# Side-chain preferences at a helical patch of a DUF1896 protein

The binder covered a largely helical surface near the C-terminus of a DUF1896 domain-containing protein from Bacteroidota, along with a neighbouring loop. Acidic side chains lay among nonpolar ones across this patch, and a 67-residue minibinder met them mainly with its second and third helices. All structures and binding effects described here were computed, and none was measured.

Target sequence: MNRQHKELSWFKLSLLHFLYESHPELSDENDLLNTRGDQAAQIYSEAIRNGHNHQGAEELAHKELYKGLHFSKHDTLVSIIWNEFSGLIPMGDAKAFAIRFRGKAEAIFDKYRLNDEFAYSSEFKDLYTELTGAIAIWLEENEL

Starting binder: MSSFASETAREILRELAPEAFSESDPDSPRSKLLYVLYRVVLRAIDSGNEELTERYFSAFFRVLRRR

Predicted structure:
Amino acid sequence: MNRQHKELSWFKLSLLHFLYESHPELSDENDLLNTRGDQAAQIYSEAIRNGHNHQGAEELAHKELYKGLHFSKHDTLVSIIWNEFSGLIPMGDAKAFAIRFRGKAEAIFDKYRLNDEFAYSSEFKDLYTELTGAIAIWLEENEL
Amino acid sequence: MSSFASETAREILRELAPEAFSESDPDSPRSKLLYVLYRVVLRAIDSGNEELTERYFSAFFRVLRRR
């Protein structure tokens, strides 16, 4: 599978779906999709050639495909809305609210280094609290 | 945030809790928002973040004095 120019590959489709769900602000970034998809396909092919089974080759390819994308600002906002605001923001509206609120939250996110391990860091609690407070203040100022 | 300021903030919050949560309708938007703000004030105090403590406390007061 060494075509120079491929139609939509399974790796590119998987990444596109992931971005649509967890990084909607990135879902139309064609250079990201193409670069990551091609790199993942190359890693998969090399792993098979080096004696890995299909599962092992897939794991190596997926590691590169999703590198730097494991922390989702969108999923974090949705989770906060579901956990903390279920009586104030209808559960079915959480994803739409998170998209709308994302711009207001950028200054907060920018204070943190949001690497792939961030959700397991001690700073995650600080981010979670600050986002919760920002949503609460926004509701106080705009809905009450 | 000094330990004095932290203890003062906790004491004031504790004294306000009966008034904040004596609502006849605990499901009202006001009551639910007071609960969220109460939690983030406590978390800001626990983290020693004076700026966030003051910001969230101010929001808590604004909601509390609203009917």

Residues numbered 84 and above belong to the target, and all lower numbers to the binder. Initially, helix 2 ran from the target's Glu84, Phe85 and Leu88 across Ala136 to Thr129, while helix 3 followed Glu130, Ile137 and Glu140. Each trial edited the incumbent, the best design up to that point.

## Helix 2 and the target loop

Trial 1 put alanine in place of Ser6, isoleucine in place of Lys32 and isoleucine in place of Val36. The variant ranked lower and was set aside. Ser6, in helix 1, had made no lasting contact, but Lys32 had rested against the target's Gly87 and Leu88, and Val36 against Phe85. The new complex could not be modelled reliably. A short, branched residue may have suited the loop less well than a flexible lysine, though the edits were not separated.

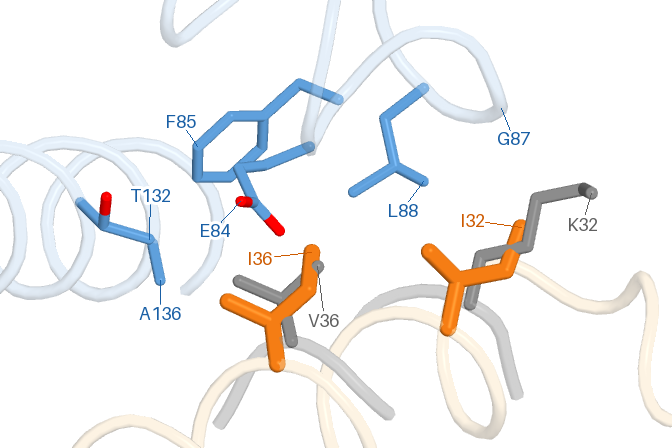
Isoleucines in place of Lys32 and Val36 near the target's Phe85, Gly87 and Leu88, with old side chains gray, new ones orange and target residues blue. Here and below, any dashes link polar atoms that lie close in one sampled model; some don't hold up in repeat predictions, and the text doesn't count them.

Trial 2 introduced threonine in place of Ala20, lysine in place of Pro29 and alanine in place of Val41. These edits were predicted to improve binding, and the variant became the incumbent. Proline had only grazed the target's Leu88 and Leu144, whereas lysine lay against Leu88, and the binder's Val40 now reached Thr129. Positions 20 and 41 stayed off the interface. Lysine's longer reach was a plausible contributor, but indirect effects of the other edits remained possible.

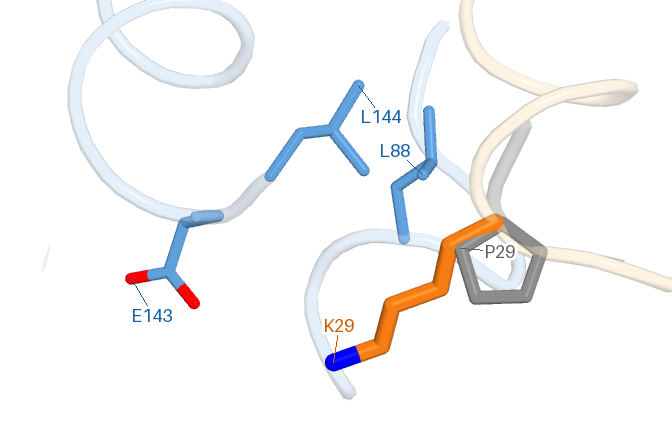
Lysine in place of Pro29, beside the target's Leu88, Glu143 and Leu144.

## The centre of the patch and its acidic rim

With glutamate in place of Lys29, aspartate in place of Leu33 and lysines in place of Arg62 and Arg66, trial 3 ranked far lower and was discarded. No dependable binding arrangement emerged. Leu33 had nestled among the target's Ala136, Leu139, Glu140 and Leu144, and both arginines had formed salt bridges with Glu140. Aspartate probably paid heavily for entering a partly nonpolar site beside an acid, while Glu29 risked repulsion from the target's Glu143.

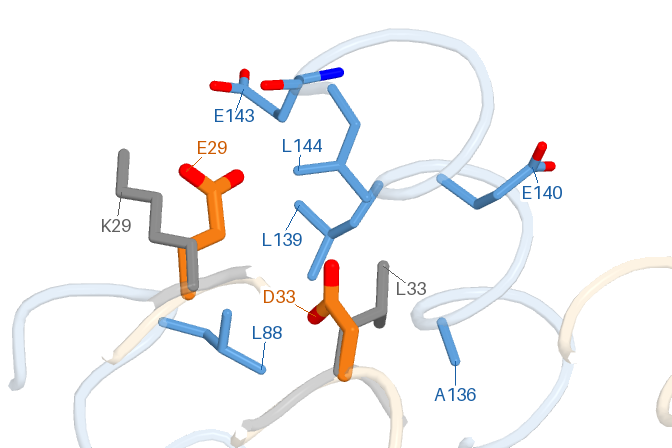
Aspartate in place of Leu33 and glutamate in place of Lys29, laid onto the incumbent's pose near the target's Leu88, Leu139, Glu140 and Glu143.

Trial 4 combined isoleucine in place of Ala9, isoleucine in place of Val36, glutamate in place of Arg43 and phenylalanine in place of Tyr56. The set was expected to enhance affinity and was carried forward. Glu43 kept arginine's contact with the target's Thr129 and added a hydrogen bond to it, while the binder's Ser47 bonded to Asp126. Phe56 covered Gly133 and Ile137 as tyrosine had, without a hydroxyl to accommodate. Ile9 lay off the interface, and Ile36 still touched Phe85, so this edit from trial 1 was tolerable in other company. These changes evidently outweighed the loss of Leu33's contact with Leu139 and Arg66's hydrogen bond to the Glu140 backbone.

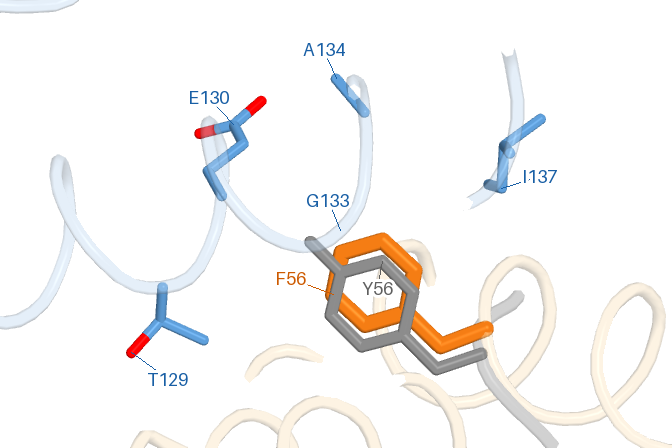
Phenylalanine in place of Tyr56, facing the target's Glu130, Gly133 and Ile137.

In trial 5, alanine in place of Leu33, tyrosine in place of Arg55 and glutamate in place of Arg66 were predicted to impair binding severely, and were dropped. Alanine still touched the target's Glu140 but fell short of Ala136 and Leu144, probably leaving the centre underfilled. Tyr55 preserved the contact with Ile137. Glu66 found no partner on the acidic rim, and the binder's Arg62 moved its salt bridge from Glu140 to Glu141.

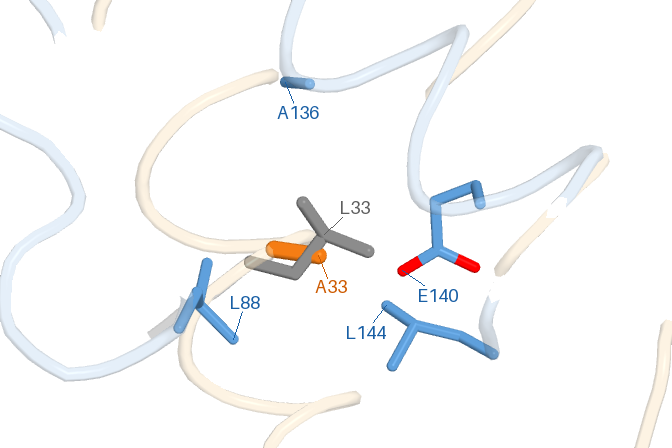
Alanine in place of Leu33, among the target's Leu88, Ala136, Glu140 and Leu144.

## The margins of the interface

Trial 6 placed arginine in place of Tyr35 and methionine in place of Phe61. It ranked higher and supplied the new incumbent. Neither position held a contact with the target before or after, so direct interactions did not explain the result. Elsewhere, the binder's Leu33 gained Leu88 and Leu139, and Val63 gained Leu144; Ser47 lost its hydrogen bond, and Arg62 retained only its salt bridge to Glu140. The helices may have settled slightly differently, or the added positive charge may have suited the acidic surface.

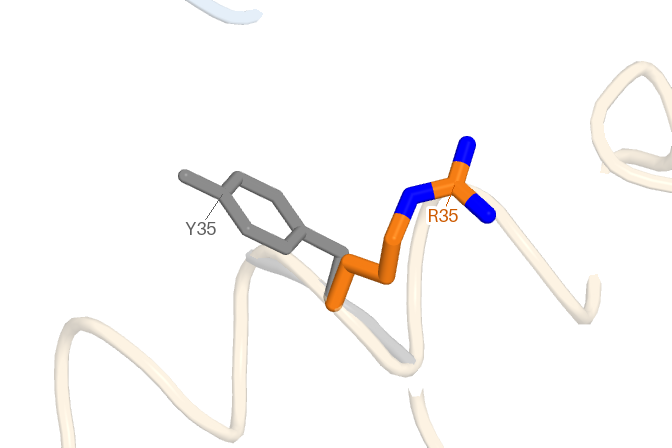
Arginine in place of Tyr35, with no target residue near enough to be drawn.

Alanine in place of Lys29 and valine in place of Ala59, tested in trial 7, left predicted binding essentially unchanged, so the incumbent stayed. Lys29 had been touching the target's Leu88 and pairing with Glu143, whereas alanine merely brushed Leu88 and Leu144. Valine kept Ile137 and extended to Glu140, although the binder's Leu33 and Val63 lost Leu139 and Leu144, respectively. Either the lysine's salt bridge mattered little, or valine offset its loss.

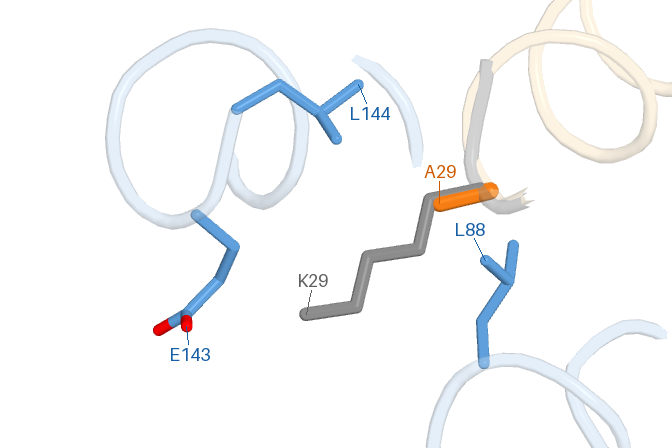
Alanine in place of Lys29, near the target's Leu88, Glu143 and Leu144.

## The Phe85 and Thr129 sites

Trial 8 brought methionine in place of Ile36, lysine in place of Leu52 and histidine in place of Arg66. Together they were expected to hurt greatly and were not kept. The binder's position became uncertain. Ile36 had met the target's Phe85, Leu52 had leaned on Glu130, and Arg66 had joined a salt bridge with Glu140 to side-chain contact and a backbone hydrogen bond with Leu144. Histidine, shorter and usually neutral, seemed unlikely to do all of this, and flexible methionine may have fitted less snugly than isoleucine.

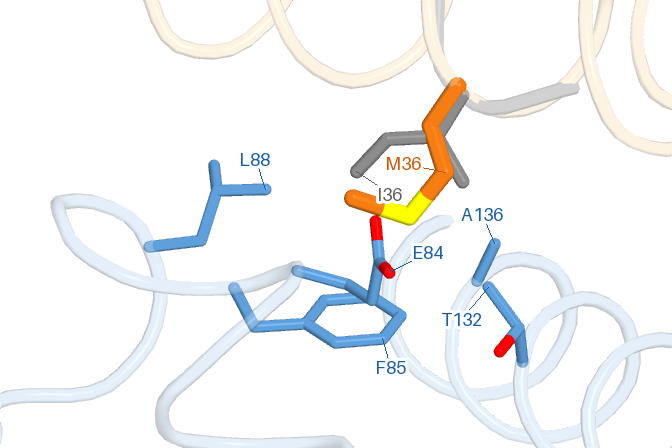
Methionine in place of Ile36, near the target's Phe85, Leu88, Thr132 and Ala136.

Trial 9, with arginine in place of Lys29, alanine in place of Val40 and glutamine in place of Glu43, ranked far below the incumbent and was rejected. Arg29 lost the salt bridge to the target's Glu143, yet touched Leu88, Glu143 and Leu144 and hydrogen-bonded to the Leu139 backbone. Gln43 preserved the interactions with Thr129. The likeliest liability was Ala40, which hardly reached Thr129 where valine had covered Thr129, Thr132 and Gly133. The binder's Arg39 also lost its salt bridge with Glu84.

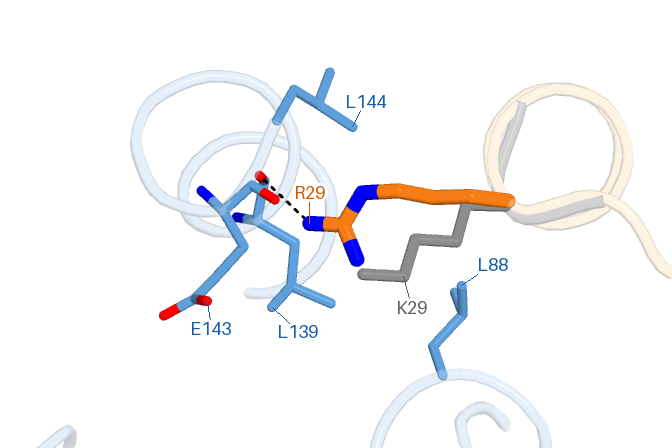
Arginine in place of Lys29, beside the target's Leu88, Leu139, Glu143 and Leu144.

For trial 10, the edits were phenylalanine in place of Ile36 and tryptophan in place of Glu43. A large reduction in affinity was expected, and the incumbent stood. The variant could not be placed on the target with confidence. Rings this bulky may have crowded the target's Phe85 and Thr129, and tryptophan could not accept a hydrogen bond from Thr129 as glutamate could.

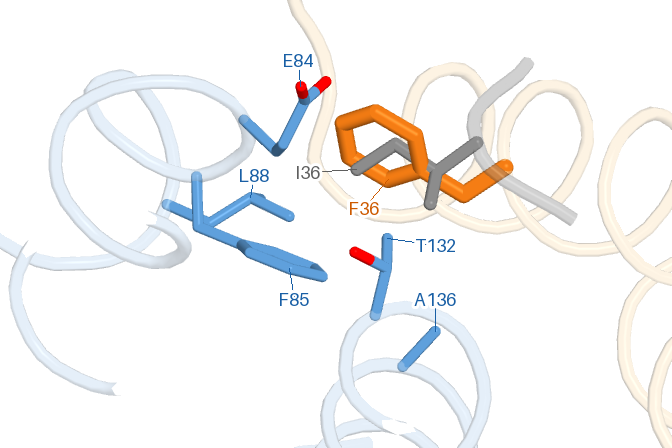
Phenylalanine in place of Ile36, near the target's Glu84, Phe85, Leu88 and Thr132.

## The shallow surface around Gly133

Trial 11 used serine in place of Leu52, tyrosine in place of Phe56 and methionine in place of Arg62. Binding was predicted to suffer, and the edits were abandoned. Serine scarcely reached the target's Glu130, and tyrosine held Gly133 and Ile137 but lacked phenylalanine's contact with Glu130. Met62 touched Glu140 but had no charge to pair with it. The binder's Ala59 and Val63 also left Ile137 and Leu144, respectively, suggesting a general loosening of helix 3.

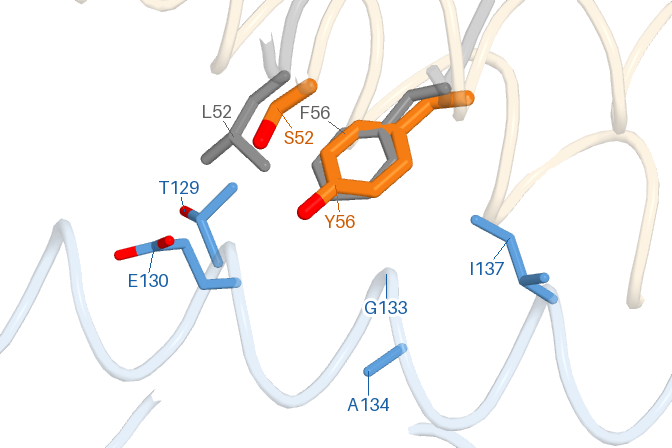
Tyrosine in place of Phe56 and serine in place of Leu52, opposite the target's Glu130, Gly133 and Ile137.

Histidine in place of Leu52, threonine in place of Phe56 and tyrosine in place of Val63 made up trial 12, which ranked lower and was not adopted. His52 touched the target's Glu130 and Gly133 and hydrogen-bonded to the Thr129 backbone, but Thr56 only skimmed Gly133 and Ile137. Tyr63 kept Glu140 and lost Leu144, while the binder's Leu33 withdrew from Ala136 and Leu144. Because glycine has no side chain, Gly133 leaves a flat space that a ring probably covered better than threonine.

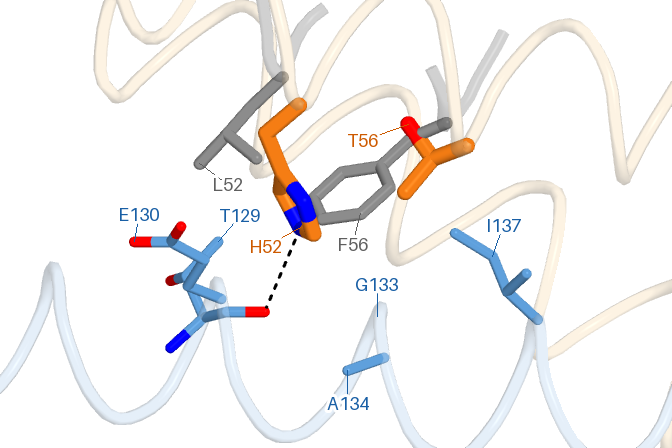
Threonine in place of Phe56 and histidine in place of Leu52, near the target's Thr129, Glu130, Gly133 and Ile137.

## The seam between helices 2 and 3

Trial 13 set threonine in place of Lys32, phenylalanine in place of Leu33, leucine in place of Arg62 and leucine in place of Val63. The combination was expected to reduce affinity and went no further. Phe33 retained all of leucine's partners, but the surrounding contacts thinned. Thr32 lost the target's Gly87, Leu62 gave up the Glu140 salt bridge, Leu63 lost Leu144, and the binder's Leu37 left Ala136. The larger ring may have displaced its neighbours, or the removal of positive charges may have been responsible.

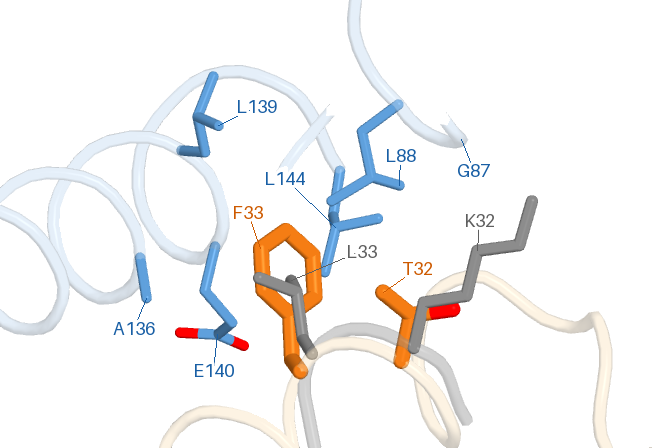
Phenylalanine in place of Leu33 and threonine in place of Lys32, near the target's Gly87, Leu88, Ala136, Leu139 and Leu144.

Trial 14 tested leucine in place of Val40 and leucine in place of Phe56. The pair was expected to hurt, leaving the incumbent in position. Although larger than valine, Leu40 touched only the target's Thr132, and the binder's Glu43 came away from Thr129 altogether. Leu56 kept Gly133 and Ile137 but lost Glu130. Read alongside trial 9, this suggested that position 40 needed valine's compact shape, with alanine too small and leucine too long.

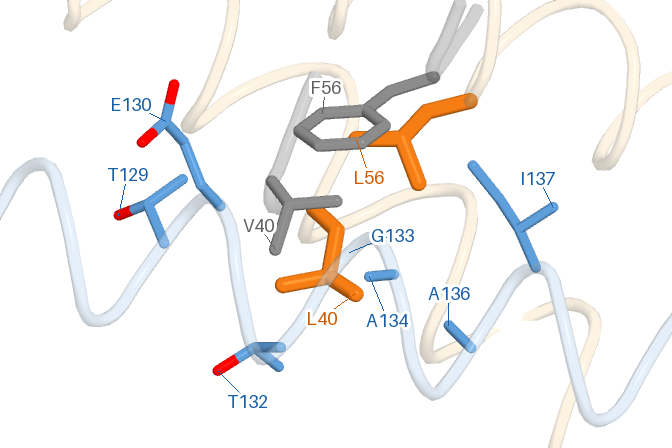
Leucines in place of Val40 and Phe56, over the target's Thr129, Thr132, Gly133 and Ile137.

Trial 15 paired arginine in place of Leu52 with glycine in place of Phe56. It ranked much lower, and neither edit was retained. Arg52 lay against the target's Glu130 without forming a salt bridge. Gly56 left Glu130 and Gly133 and made only glancing contact with Ile137, while contacts of the binder's Leu33, Val40 and Val63 fell away. Removing the ring probably opened a gap, and glycine may also have destabilized helix 3.

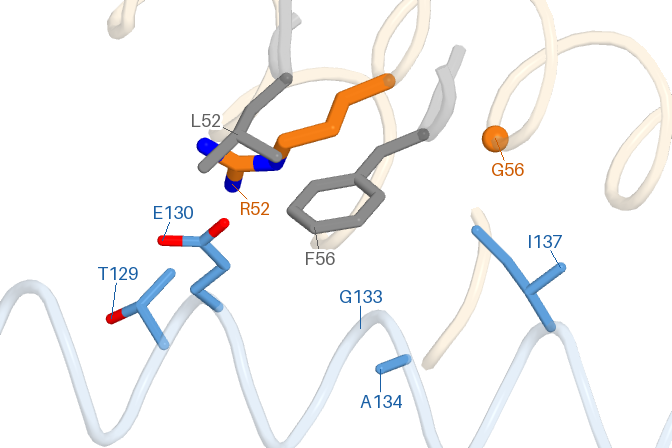
Glycine in place of Phe56 and arginine in place of Leu52, facing the target's Glu130, Gly133 and Ile137.

## The face of helix 2 toward Leu88

Trial 16 comprised glutamine in place of Lys29, aspartate in place of Lys32, alanine in place of Ile36 and lysine in place of Arg66. It was predicted to impair binding sharply and was put aside. No trustworthy complex was obtained. The edits removed the charge that had paired with the target's Glu143, shortened the side chains over Gly87, Leu88 and Phe85, and replaced the arginine spanning Glu140 and Leu144. Any of these could have contributed.

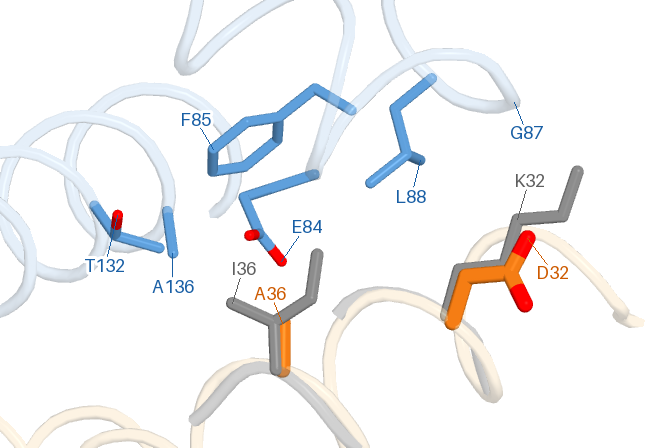
Alanine in place of Ile36 and aspartate in place of Lys32, laid onto the incumbent's pose near the target's Phe85, Gly87 and Leu88.

Trial 17 carried isoleucine in place of Lys29, asparagine in place of Leu33, asparagine in place of Ala44 and alanine in place of Ser47. This variant ranked far lower and did not displace the incumbent. Its placement on the target was unresolved. Ala44 and Ser47 had been only marginally near the target's Thr129 and Asp126, and trial 7 had tolerated the loss of Lys29. Suspicion therefore fell mainly on polar Asn33, which replaced the leucine lying among Leu88, Ala136, Leu139 and Leu144.

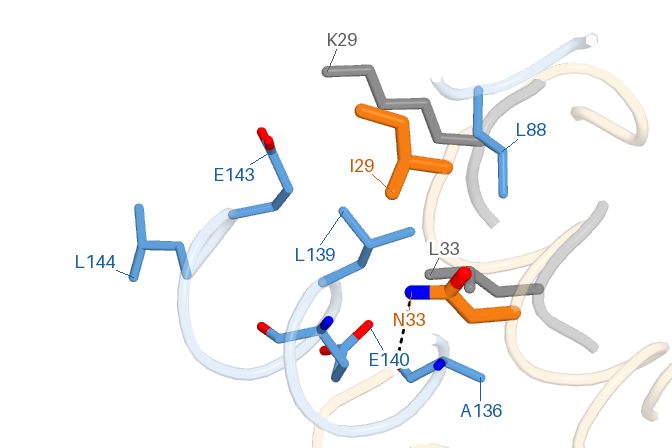
Asparagine in place of Leu33 and isoleucine in place of Lys29, near the target's Leu88, Leu139, Glu143 and Leu144.

## The complete interface

The best design was that of trial 6, which also carried the edits of trials 2 and 4. It ranked far higher than the starting binder, and its interface was predicted with confidence.

Final binder: MSSFASETIREILRELAPETFSESDPDSKRSKLLRILYRVALEAIDSGNEELTERFFSAFMRVLRRR

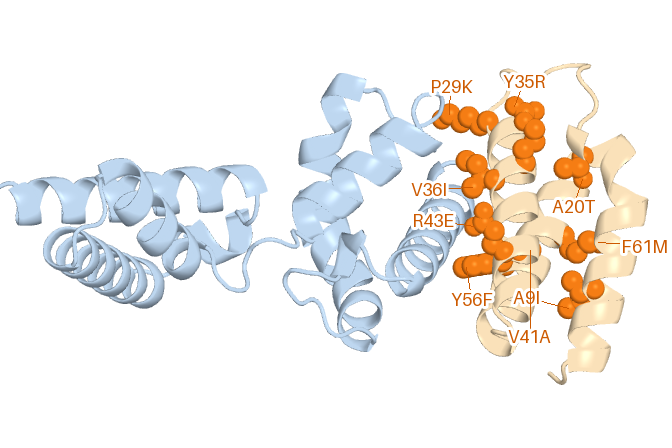
The final complex, with the target pale blue, the binder pale orange and side chains that differ from the start shown as orange spheres.

Because edits always came in groups, the preferences of individual positions remained inferences. The predictions favored a closely fitted nonpolar core on the binder: leucine at 33 among the target's Leu88, Ala136, Leu139 and Leu144, isoleucine or valine at 36 against Phe85, valine at 40 over Thr129, Thr132 and Gly133, and phenylalanine at 56 across Gly133 and Ile137. Leu37, Leu52, Ala59 and Val63 completed this surface.

Around the core, the predictions favored arginines at 62 and 66 for the target's Glu140 and at 39 for Glu84, lysine at 32 along the loop, and a hydrogen-bonding residue such as glutamate at 43 for Thr129. Position 29 appeared more forgiving. They disfavored designs with small or polar residues at 33, shortened side chains at 36, 40 or 56, extra bulk at 36, 40 or 43, and acids or lost arginines facing the acidic rim.